# Side-chain swaps in a nanobody against a DUF1566 protein

The target is a DUF1566 domain-containing protein from Burkholderiales, possibly just one domain of it.

Target sequence: MHYSALPALGQPLEGGIFCGLTTLPDGTHHAVVLLPDKPDKVLTWKQAMAWAKKLKASLPSRAVSALLFATRKADFEPAWHWTCEEFDGSYAWNQDFDNGYQDDYRKSFAGRARAVRRLTV

The site spans strands and loops. It offers aromatic surfaces (W80, Y91, W93, Y101, Y105, F109), acidic groups (D98, D103, D104) and the arginines R106 and R112. The binder is a 120-residue nanobody that reaches it with all three CDR loops.

Starting nanobody: QVQLQESGGGLVQAGGSLRLSCAASGSTFENYRAGWYRQAPGKEREQVAGITGRRIKNYADSVKGRFTISRDNDTVYLQMNSLKPEDTAVYYCAASDPLLPSSSTKAEYWGQGTQVTVSS

Computed backbone of the complex, before any changes:
């Protein structure tokens, strides 16, 4: 997608809402699109990863989750949500959308999830 | 349901140390928000330390630098150093479901309490 074609923050883009830009360590730039979809129940980390994949999307990374907390907090339940980032074999990272902290929780614990697409810019 | 049981209380001289333990049963405790509260005679119960998940900790100003909250498995600890007579109280372990908002002020589960007495 061309940079000049991006809408204002919070406007529709590619089946969701444009939430900002991120840059990966390799220097590539992405538009973050928050999808409207929510699971019908709390999910384990593996279930949440699979749920987002079925939508042709992903869970937010830690960096994308921090961006979403800063720009779209009101679009989330005020509690913790899974990220796509593993901490170790037993734990994965989460973003709390009430207090803004990130922590690692046991993958078998059930929690909330949201899905994003990242569009190369 | 979660059941909590404190241990490690007792009598200690001022300047001494105690380590309180809170054992949990009946549920996966390690992801619960947990905390230590205390109540001295004639005073309102106050939170002295809290832990959310494995790494997010908070302390009352009156205990910062002296008390340390930590956890492993199904147990939460309170290491109390440089104890003062003012720390004399019944200490309670409490926990709440992390699915609730972190701004919630109410713990769902409470232990029976353990007496800490600091003599001068």
């Amino acid at each position: 997608m061309h940079y000049s074609a991006l809408p204002a923050l919070g406007q529709p883009l590619e089946g969701g809402i444009f939430c900002g830009l991120t840059t990966l360590p390799d220097g590539t730039h992405h538009a973050v699109v928050l999808l409207p979809d929510k699971p019908d129940k709390v999910l384990t980390w593996k279930q949440a990863m699979a749920w987002a994949k079925k939508l042709k999307a992903s869970l937010p990374s830690r960096a994308v989750s921090a961006l979403l907390f800063a720009t779209r907090k009101a679009d989330f339940e005020p509690a913790w949500h899974w990220t796509c980032e593993e901490f170790d074999g037993s734990y994965a990272w989460n973003q709390d959308f009430d207090n803004g902290y990130q922590d690692d929780y046991r993958k078998s614990f059930a929690g909330r999830a949201r899905a994003v697409r990242r569009l190369t810019v | 349901q979660v059941q909590l049981q404190e241990s490690g209380g007792g009598l200690v001289q001022a300047g001494g140390s105690l380590r309180l333990s809170c054992a949990a049963s009946g549920s996966t405790f390690e992801n619960y928000r947990a905390g230590w509260y205390r109540q001295a005679p004639g005073k309102e119960r106050e939170q002295v330390a809290g832990i959310t998940g494995r790494r997010i900790k908070n302390y009352a100003d009156s205990v910062k630098g002296r008390f340390t909250i930590s956890r492993d498995n199904d147990t939460v600890y309170l290491q109390m150093n440089s104890l003062k007579p003012e720390d004399t109280a019944v200490y309670y372990c409490a926990a709440s479901d992390p699915l609730l908002p972190s701004s919630s002020t109410k713990a769902e589960y409470w232990g029976q309490g353990t007496q800490v007495t600091v003599s001068s």

Numbering runs sequentially along each chain, without an antibody scheme. However plausible they look, all structures and binding effects here are computed, not measured.

1. The first variant swaps G to P at position 53 in CDR2, where the glycine grazes target D103 and Y105. With this swap, the binder is predicted to fall far short of the start, which remains the working design. No reliable pose emerges; proline may force a backbone shape this loop cannot accommodate.

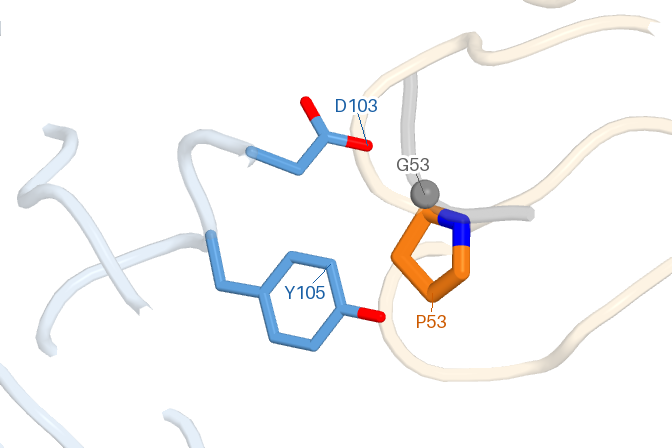
G to P at position 53, laid onto the earlier pose near target D103 and Y105, with the old residue gray, the new orange and the target's residues blue. Here and below, any dashes link polar atoms that lie close in one sampled model; the text counts only contacts that most of the models share.

2. Next is P to L at position 101 in CDR3, where the proline lightly touches target P78 and D98. Relative to the working design, the swap is predicted to disfavor complex formation. The binder's placement becomes uncertain, perhaps because the proline ring helped shape CDR3.

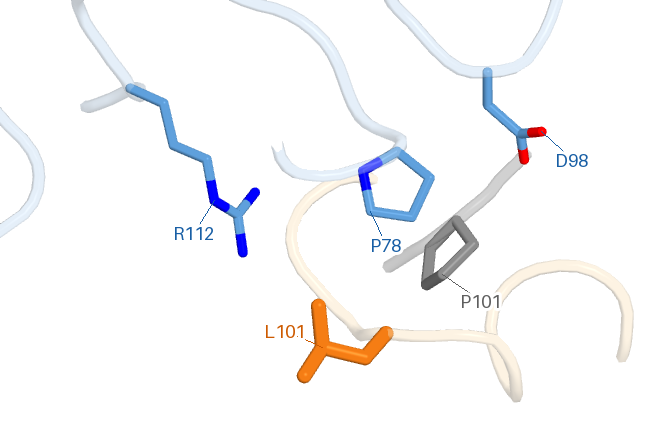
P to L at position 101, laid onto the earlier pose near target P78, D98 and R112.

3. This variant swaps R to D at position 33 in CDR1, where the arginine just reaches target D96. The computed call is worse. There is no dependable pose to inspect, but a carboxylate would plausibly be repelled by that acidic neighbor.

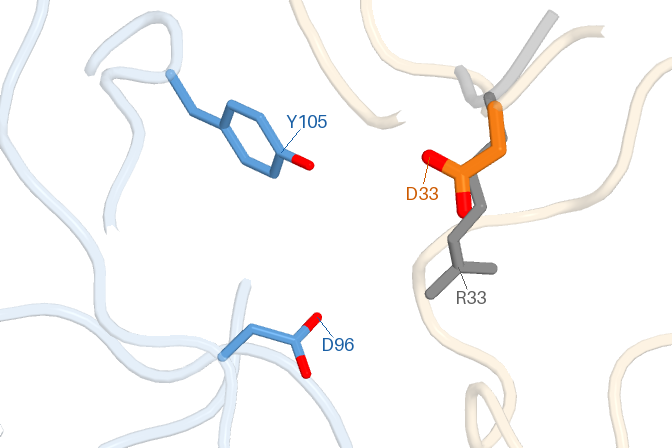
R to D at position 33, with target D96 and Y105.

4. L to E at position 99 replaces a CDR3 leucine that rests on target W80 and makes a backbone hydrogen bond to R112. The swap weakens modelled binding. The pose is unresolved, and I suspect a charge is costly against the tryptophan's nonpolar face.

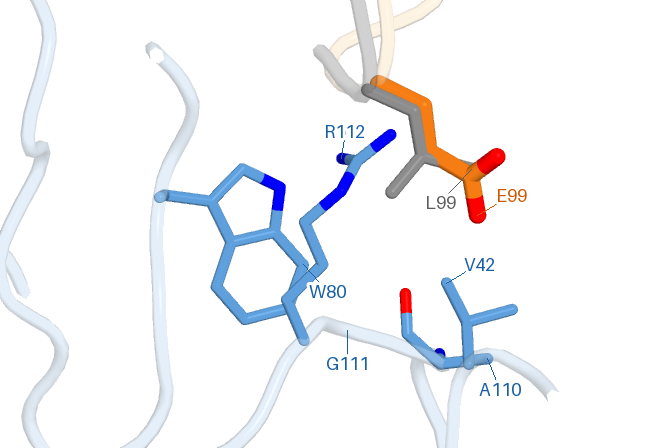
L to E at position 99, with target V42, W80 and R112.

5. Two swaps come together: I to W at position 56 in CDR2 and L to Y at position 100 in CDR3. The isoleucine lies against target Y101 and D103, while the leucine has no lasting contact. The pair is predicted to strengthen binding greatly and becomes the working design. W56 keeps the old packing and adds a hydrogen bond to the target's Q102 backbone, and Y100 brushes target P78 and A79. Binder E30 gains packing against target F109, as does binder T52 against Y101. Binder P98 shifts from target F109 to W80, and binder S102 loses some contact with D98 and N99. The aromatics may cover the surface better, though this variant cannot divide the credit.

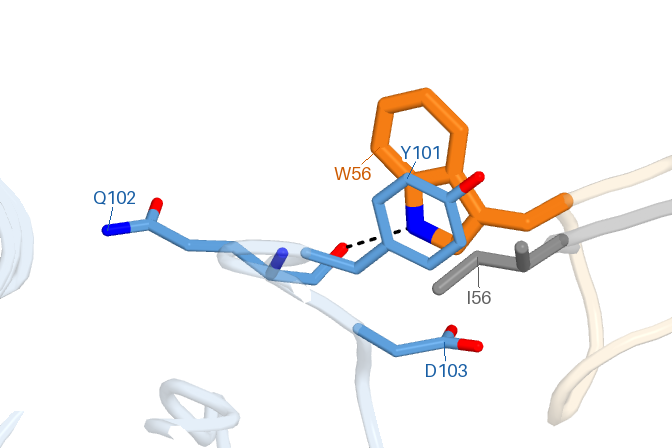
I to W at position 56, with target Y101, Q102 and D103.

6. On that background comes L to Q at position 99, where the leucine still meets target W80 and R112. As long as it carries this swap, the binder is expected to underperform the working design. Glutamine keeps the R112 bond and adds one to the target's A110 backbone, but gives up W80. The nonpolar packing seems worth more than the extra hydrogen bond.

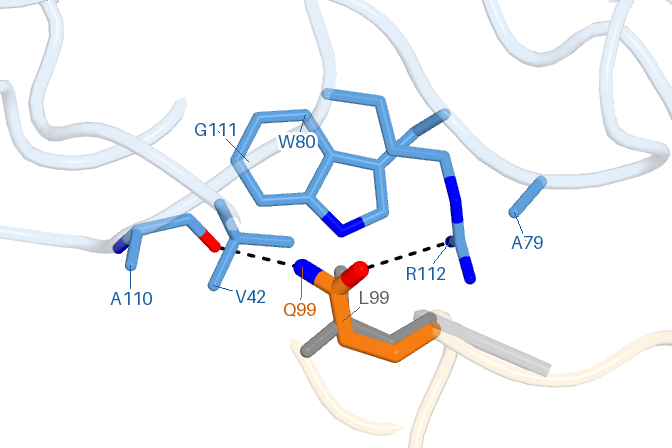
L to Q at position 99, with target W80, A110 and R112.

7. R to K at position 33 changes an arginine at the fringe of target D96 and D98. In the model, this seems to disfavor the complex. Lysine skims the same residues plus N99, so the contacts do not explain the loss. Since aspartate also fared worse, the position may prefer arginine's reach and broad guanidinium group, beyond positive charge alone.

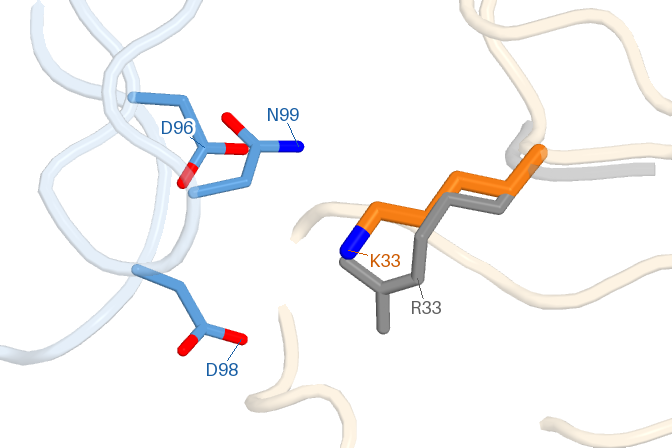
R to K at position 33, with target D96, D98 and N99.

8. This variant combines R to G at position 55 in CDR2 with A to S at position 107 in CDR3. The arginine lies against target W93 and D103 and forms salt bridges with D103 and D104; the alanine has no regular partner. The predicted verdict is far worse. No pose can be trusted. Losing the salt bridges is the likelier cause, although neither swap is tested alone.

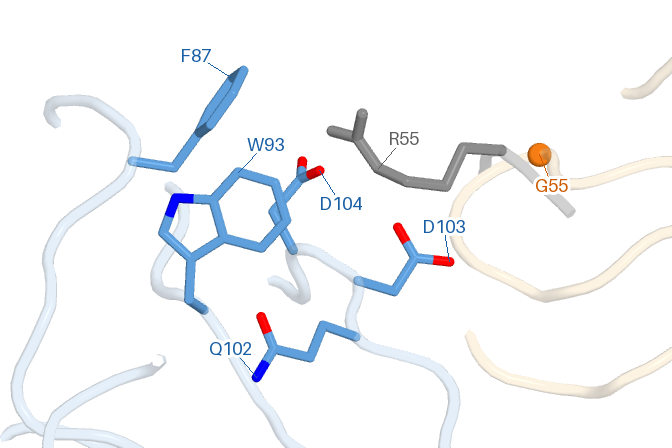
R to G at position 55, laid onto the earlier pose near target W93, D103 and D104.

9. W to F at position 56 replaces the tryptophan that covers target Y101 and D103 and bonds to the Q102 backbone. The swap strengthens predicted binding, so the working design now carries F56 and Y100. Phenylalanine loses the hydrogen bond but packs against all three target residues. The smaller ring probably sits more comfortably along this strand.

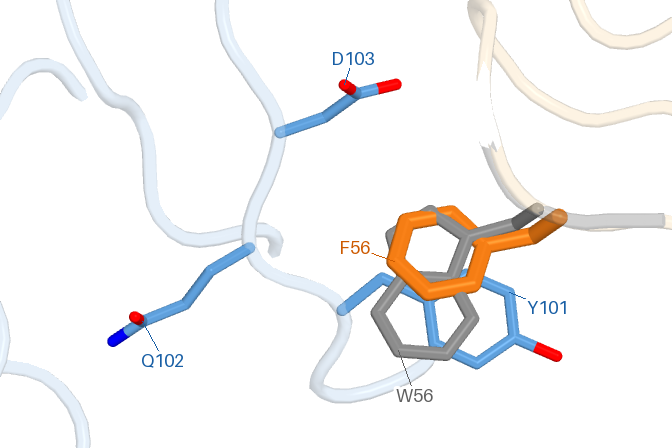
W to F at position 56, with target Y101, Q102 and D103.

10. Here T to Y at position 28 in CDR1 accompanies L to R at position 99. The threonine leans on target F109, and the leucine engages W80 and R112. Together the swaps are predicted to weaken binding greatly. Those contacts survive, while Y28 adds target R106 and a hydrogen bond to S108, and R99 adds F109. Binder P98 also gains F109 as E30 loses it. The added contacts do not account for the drop. Partly burying a charge at 99 could, but the tyrosine may share the blame.

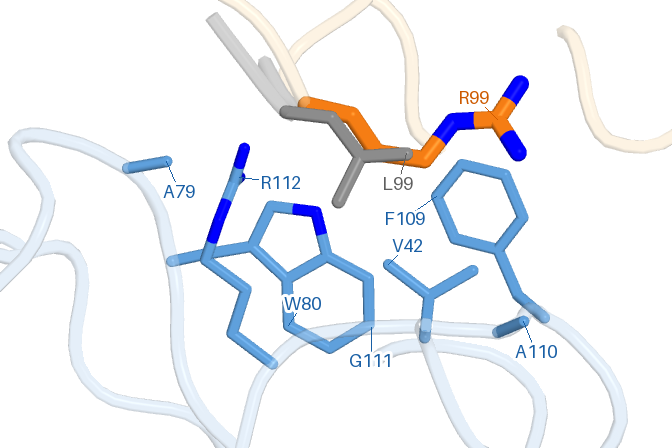
L to R at position 99, with target W80, F109 and R112.

11. P to M at position 98 removes a CDR3 proline seated against target W80. With methionine there, the binder is expected to trail the working design by a wide margin. The new side chain only skims W80 and its neighbors, although binder R33 gains a salt bridge to target D98 and binder R54 engages D104. Proline probably supplies both compact packing and a stiff backbone beside L99.

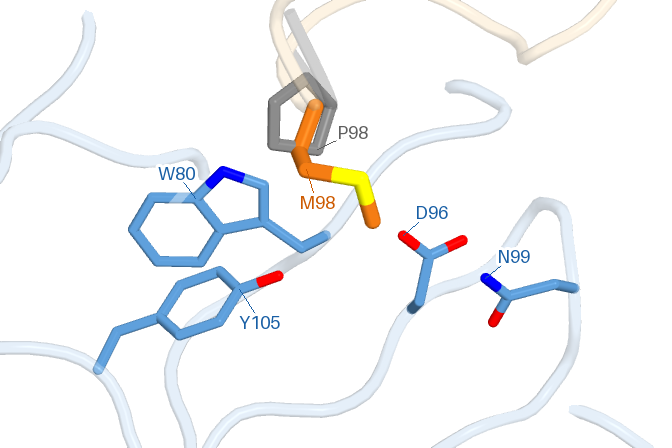
P to M at position 98, with target W80, D96, N99 and Y105.

12. E to D at position 30 alters a CDR1 glutamate that hydrogen-bonds to target Y91, lies against R106 and F109, and forms a salt bridge with R106. Relative to the working design, the modelled complex is strongly disfavored. Aspartate retains the salt bridge and F109 but loses the Y91 bond and the R106 packing. It appears to be one methylene too short.

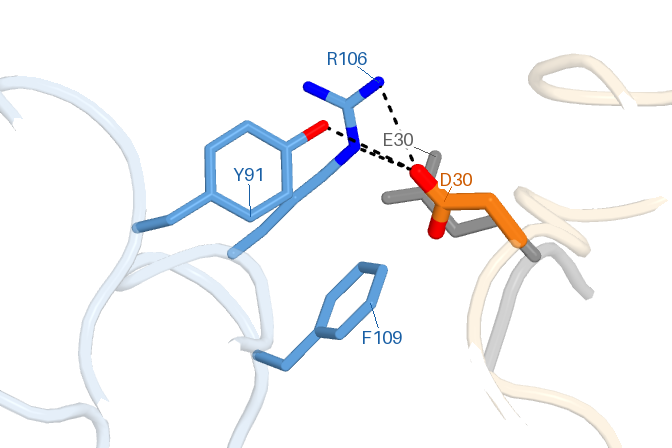
E to D at position 30, with target Y91, R106 and F109.

13. This variant pairs N to V at position 31 in CDR1 with G to W at position 53. The asparagine sits against target Y105 and F109, and the glycine grazes D103. The computed call is far worse. V31 makes no lasting contact, while W53 presses on target D103 and Y105. Binder E30 trades its Y91 bond for one to Y105 and loses its R106 packing, T28 leaves target F109, and Y32 meets target W80 and Y105. The bulky indole may displace CDR1, but the valine could also contribute.

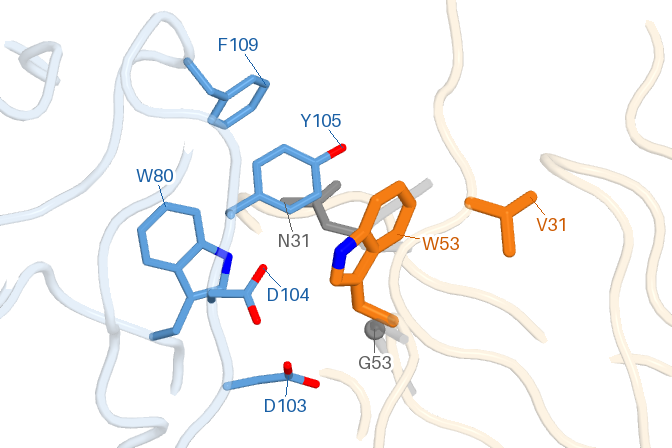
G to W at position 53 and N to V at position 31, with target D103, Y105 and F109.

14. Y to L at position 100 restores the starting residue in place of a tyrosine that only brushes target P78 and A79. The reversal sharply weakens predicted binding. Leucine finds no stable partner, though binder S103 gains hydrogen bonds to target D98. This isolates Y100 as important in the working design, more so than its faint contacts explain.

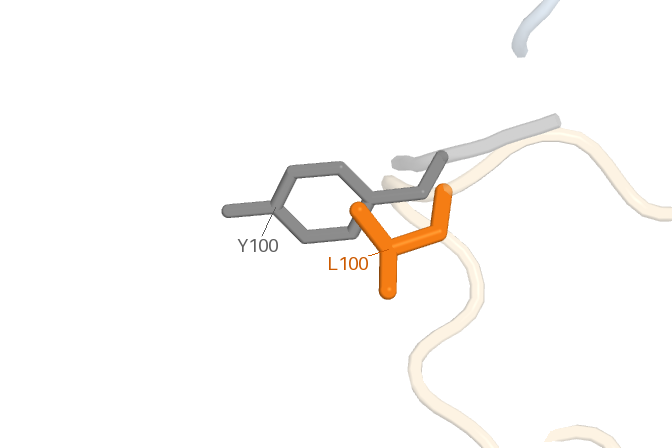
Y to L at position 100, with no target residue near enough to draw.

15. Y to K at position 100 replaces the same tyrosine beside target P78 and A79. Binding is predicted to be much weaker. Lysine just reaches P78, and binder S103 gains a backbone hydrogen bond to target D98. As neither leucine nor lysine substitutes, the tyrosine ring may help support the loop.

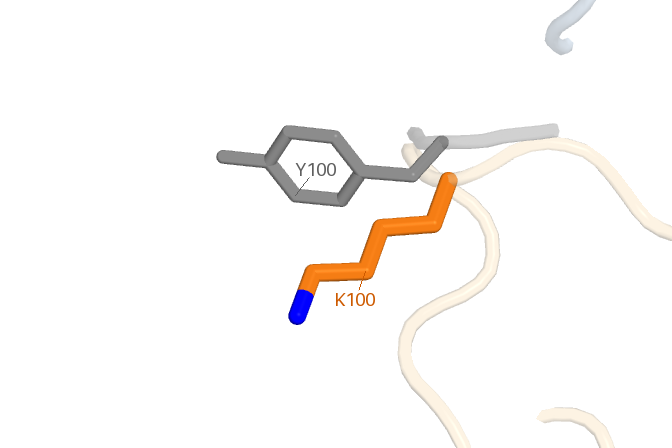
Y to K at position 100, with no target residue near enough to draw.

16. L to W at position 99 again changes the leucine that meets target W80 and R112. With this swap, the binder is expected to fall far behind the working design. It has no convincing placement. Alongside the polar replacements, this suggests a spot that needs a nonpolar side chain of limited size.

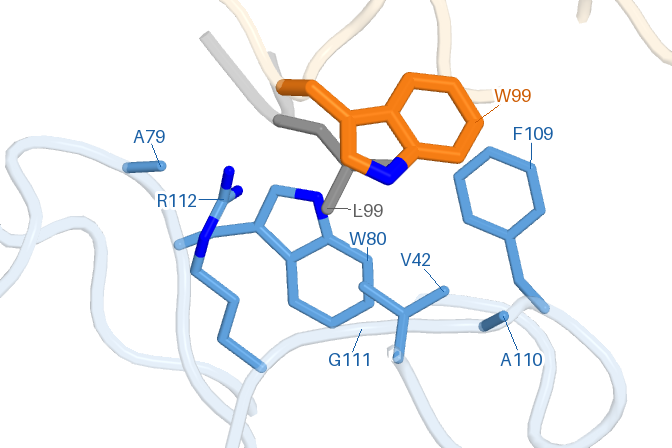
L to W at position 99, with target V42, W80, F109 and R112.

17. Y to R at position 100 comes with S to P at position 102, both in CDR3. The tyrosine skirts target P78 and A79, and the serine makes backbone and side-chain hydrogen bonds with D98. In the model, the pair strongly disfavors complex formation. R100 has no consistent contact, and P102 lies against target D96 and D98 without those bonds, as proline has no donor. Binder E30 and P98 also lose their packing. Removing the tyrosine could be enough, so the proline's share is unclear.

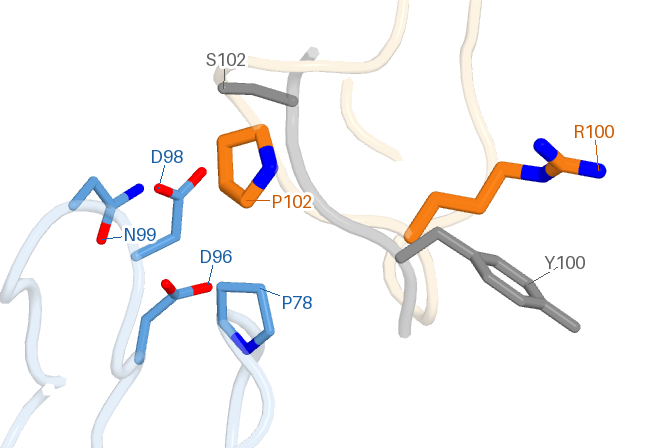
S to P at position 102 and Y to R at position 100, with target P78, D96, D98 and N99.

18. N to A at position 31 is paired with P to T at position 101. The asparagine rests on target Y105 and F109, and the proline on P78. The variant is predicted to bind far more weakly. A31 keeps both partners and adds a backbone hydrogen bond to Y105, while T101 scarcely reaches P78. Target D98 switches its hydrogen bonds from binder S102 to S103 and gains a salt bridge with binder R33. A loosened CDR3 would fit the earlier leucine swap at 101, but the alanine cannot be cleared.

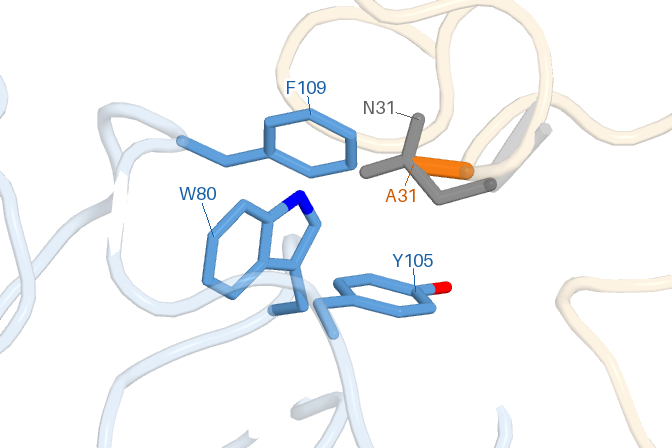
N to A at position 31, with target W80, Y105 and F109.

The best design overall is variant 9, which differs from the start by I to F at position 56 and L to Y at position 100. It is predicted to bind far better than the start, with moderate confidence in the modelled interface.

Final nanobody: QVQLQESGGGLVQAGGSLRLSCAASGSTFENYRAGWYRQAPGKEREQVAGITGRRFKNYADSVKGRFTISRDNDTVYLQMNSLKPEDTAVYYCAASDPLYPSSSTKAEYWGQGTQVTVSS

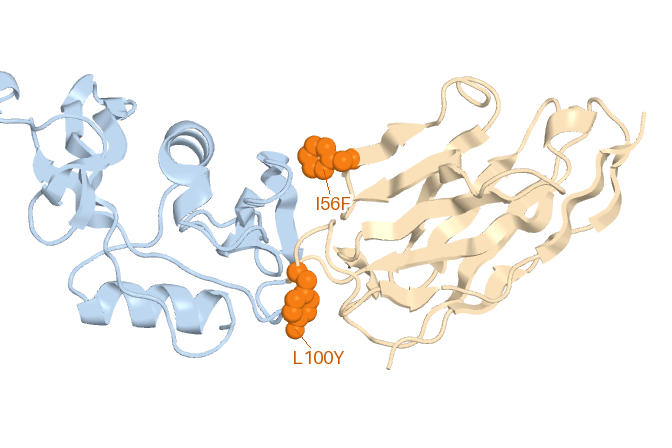
The final complex, with the target pale blue, the binder pale orange and the side chains changed from the start as orange spheres.

The predictions favor a binder that engages this target through all three loops. In CDR1, they favor a full-length glutamate at 30 for target Y91 and R106, and arginine at 33 near the acidic loop, with T28 and N31 retained against target F109. In CDR2, phenylalanine is preferred to tryptophan at 56, over target Y101 to D103. Glycine at 53 and arginine at 55, the latter paired with target D103 and D104, also look worth keeping.

In CDR3, the predictions favor proline at 98 and leucine at 99 against target W80, tyrosine at 100, proline at 101 against target P78, and probably a hydrogen-bond donor at 102 for D98. They argue against polar, charged or oversized side chains at 99, a shorter acid at 30, proline at 53, and replacing Y100 or the CDR3 prolines, even when new contacts appear in exchange.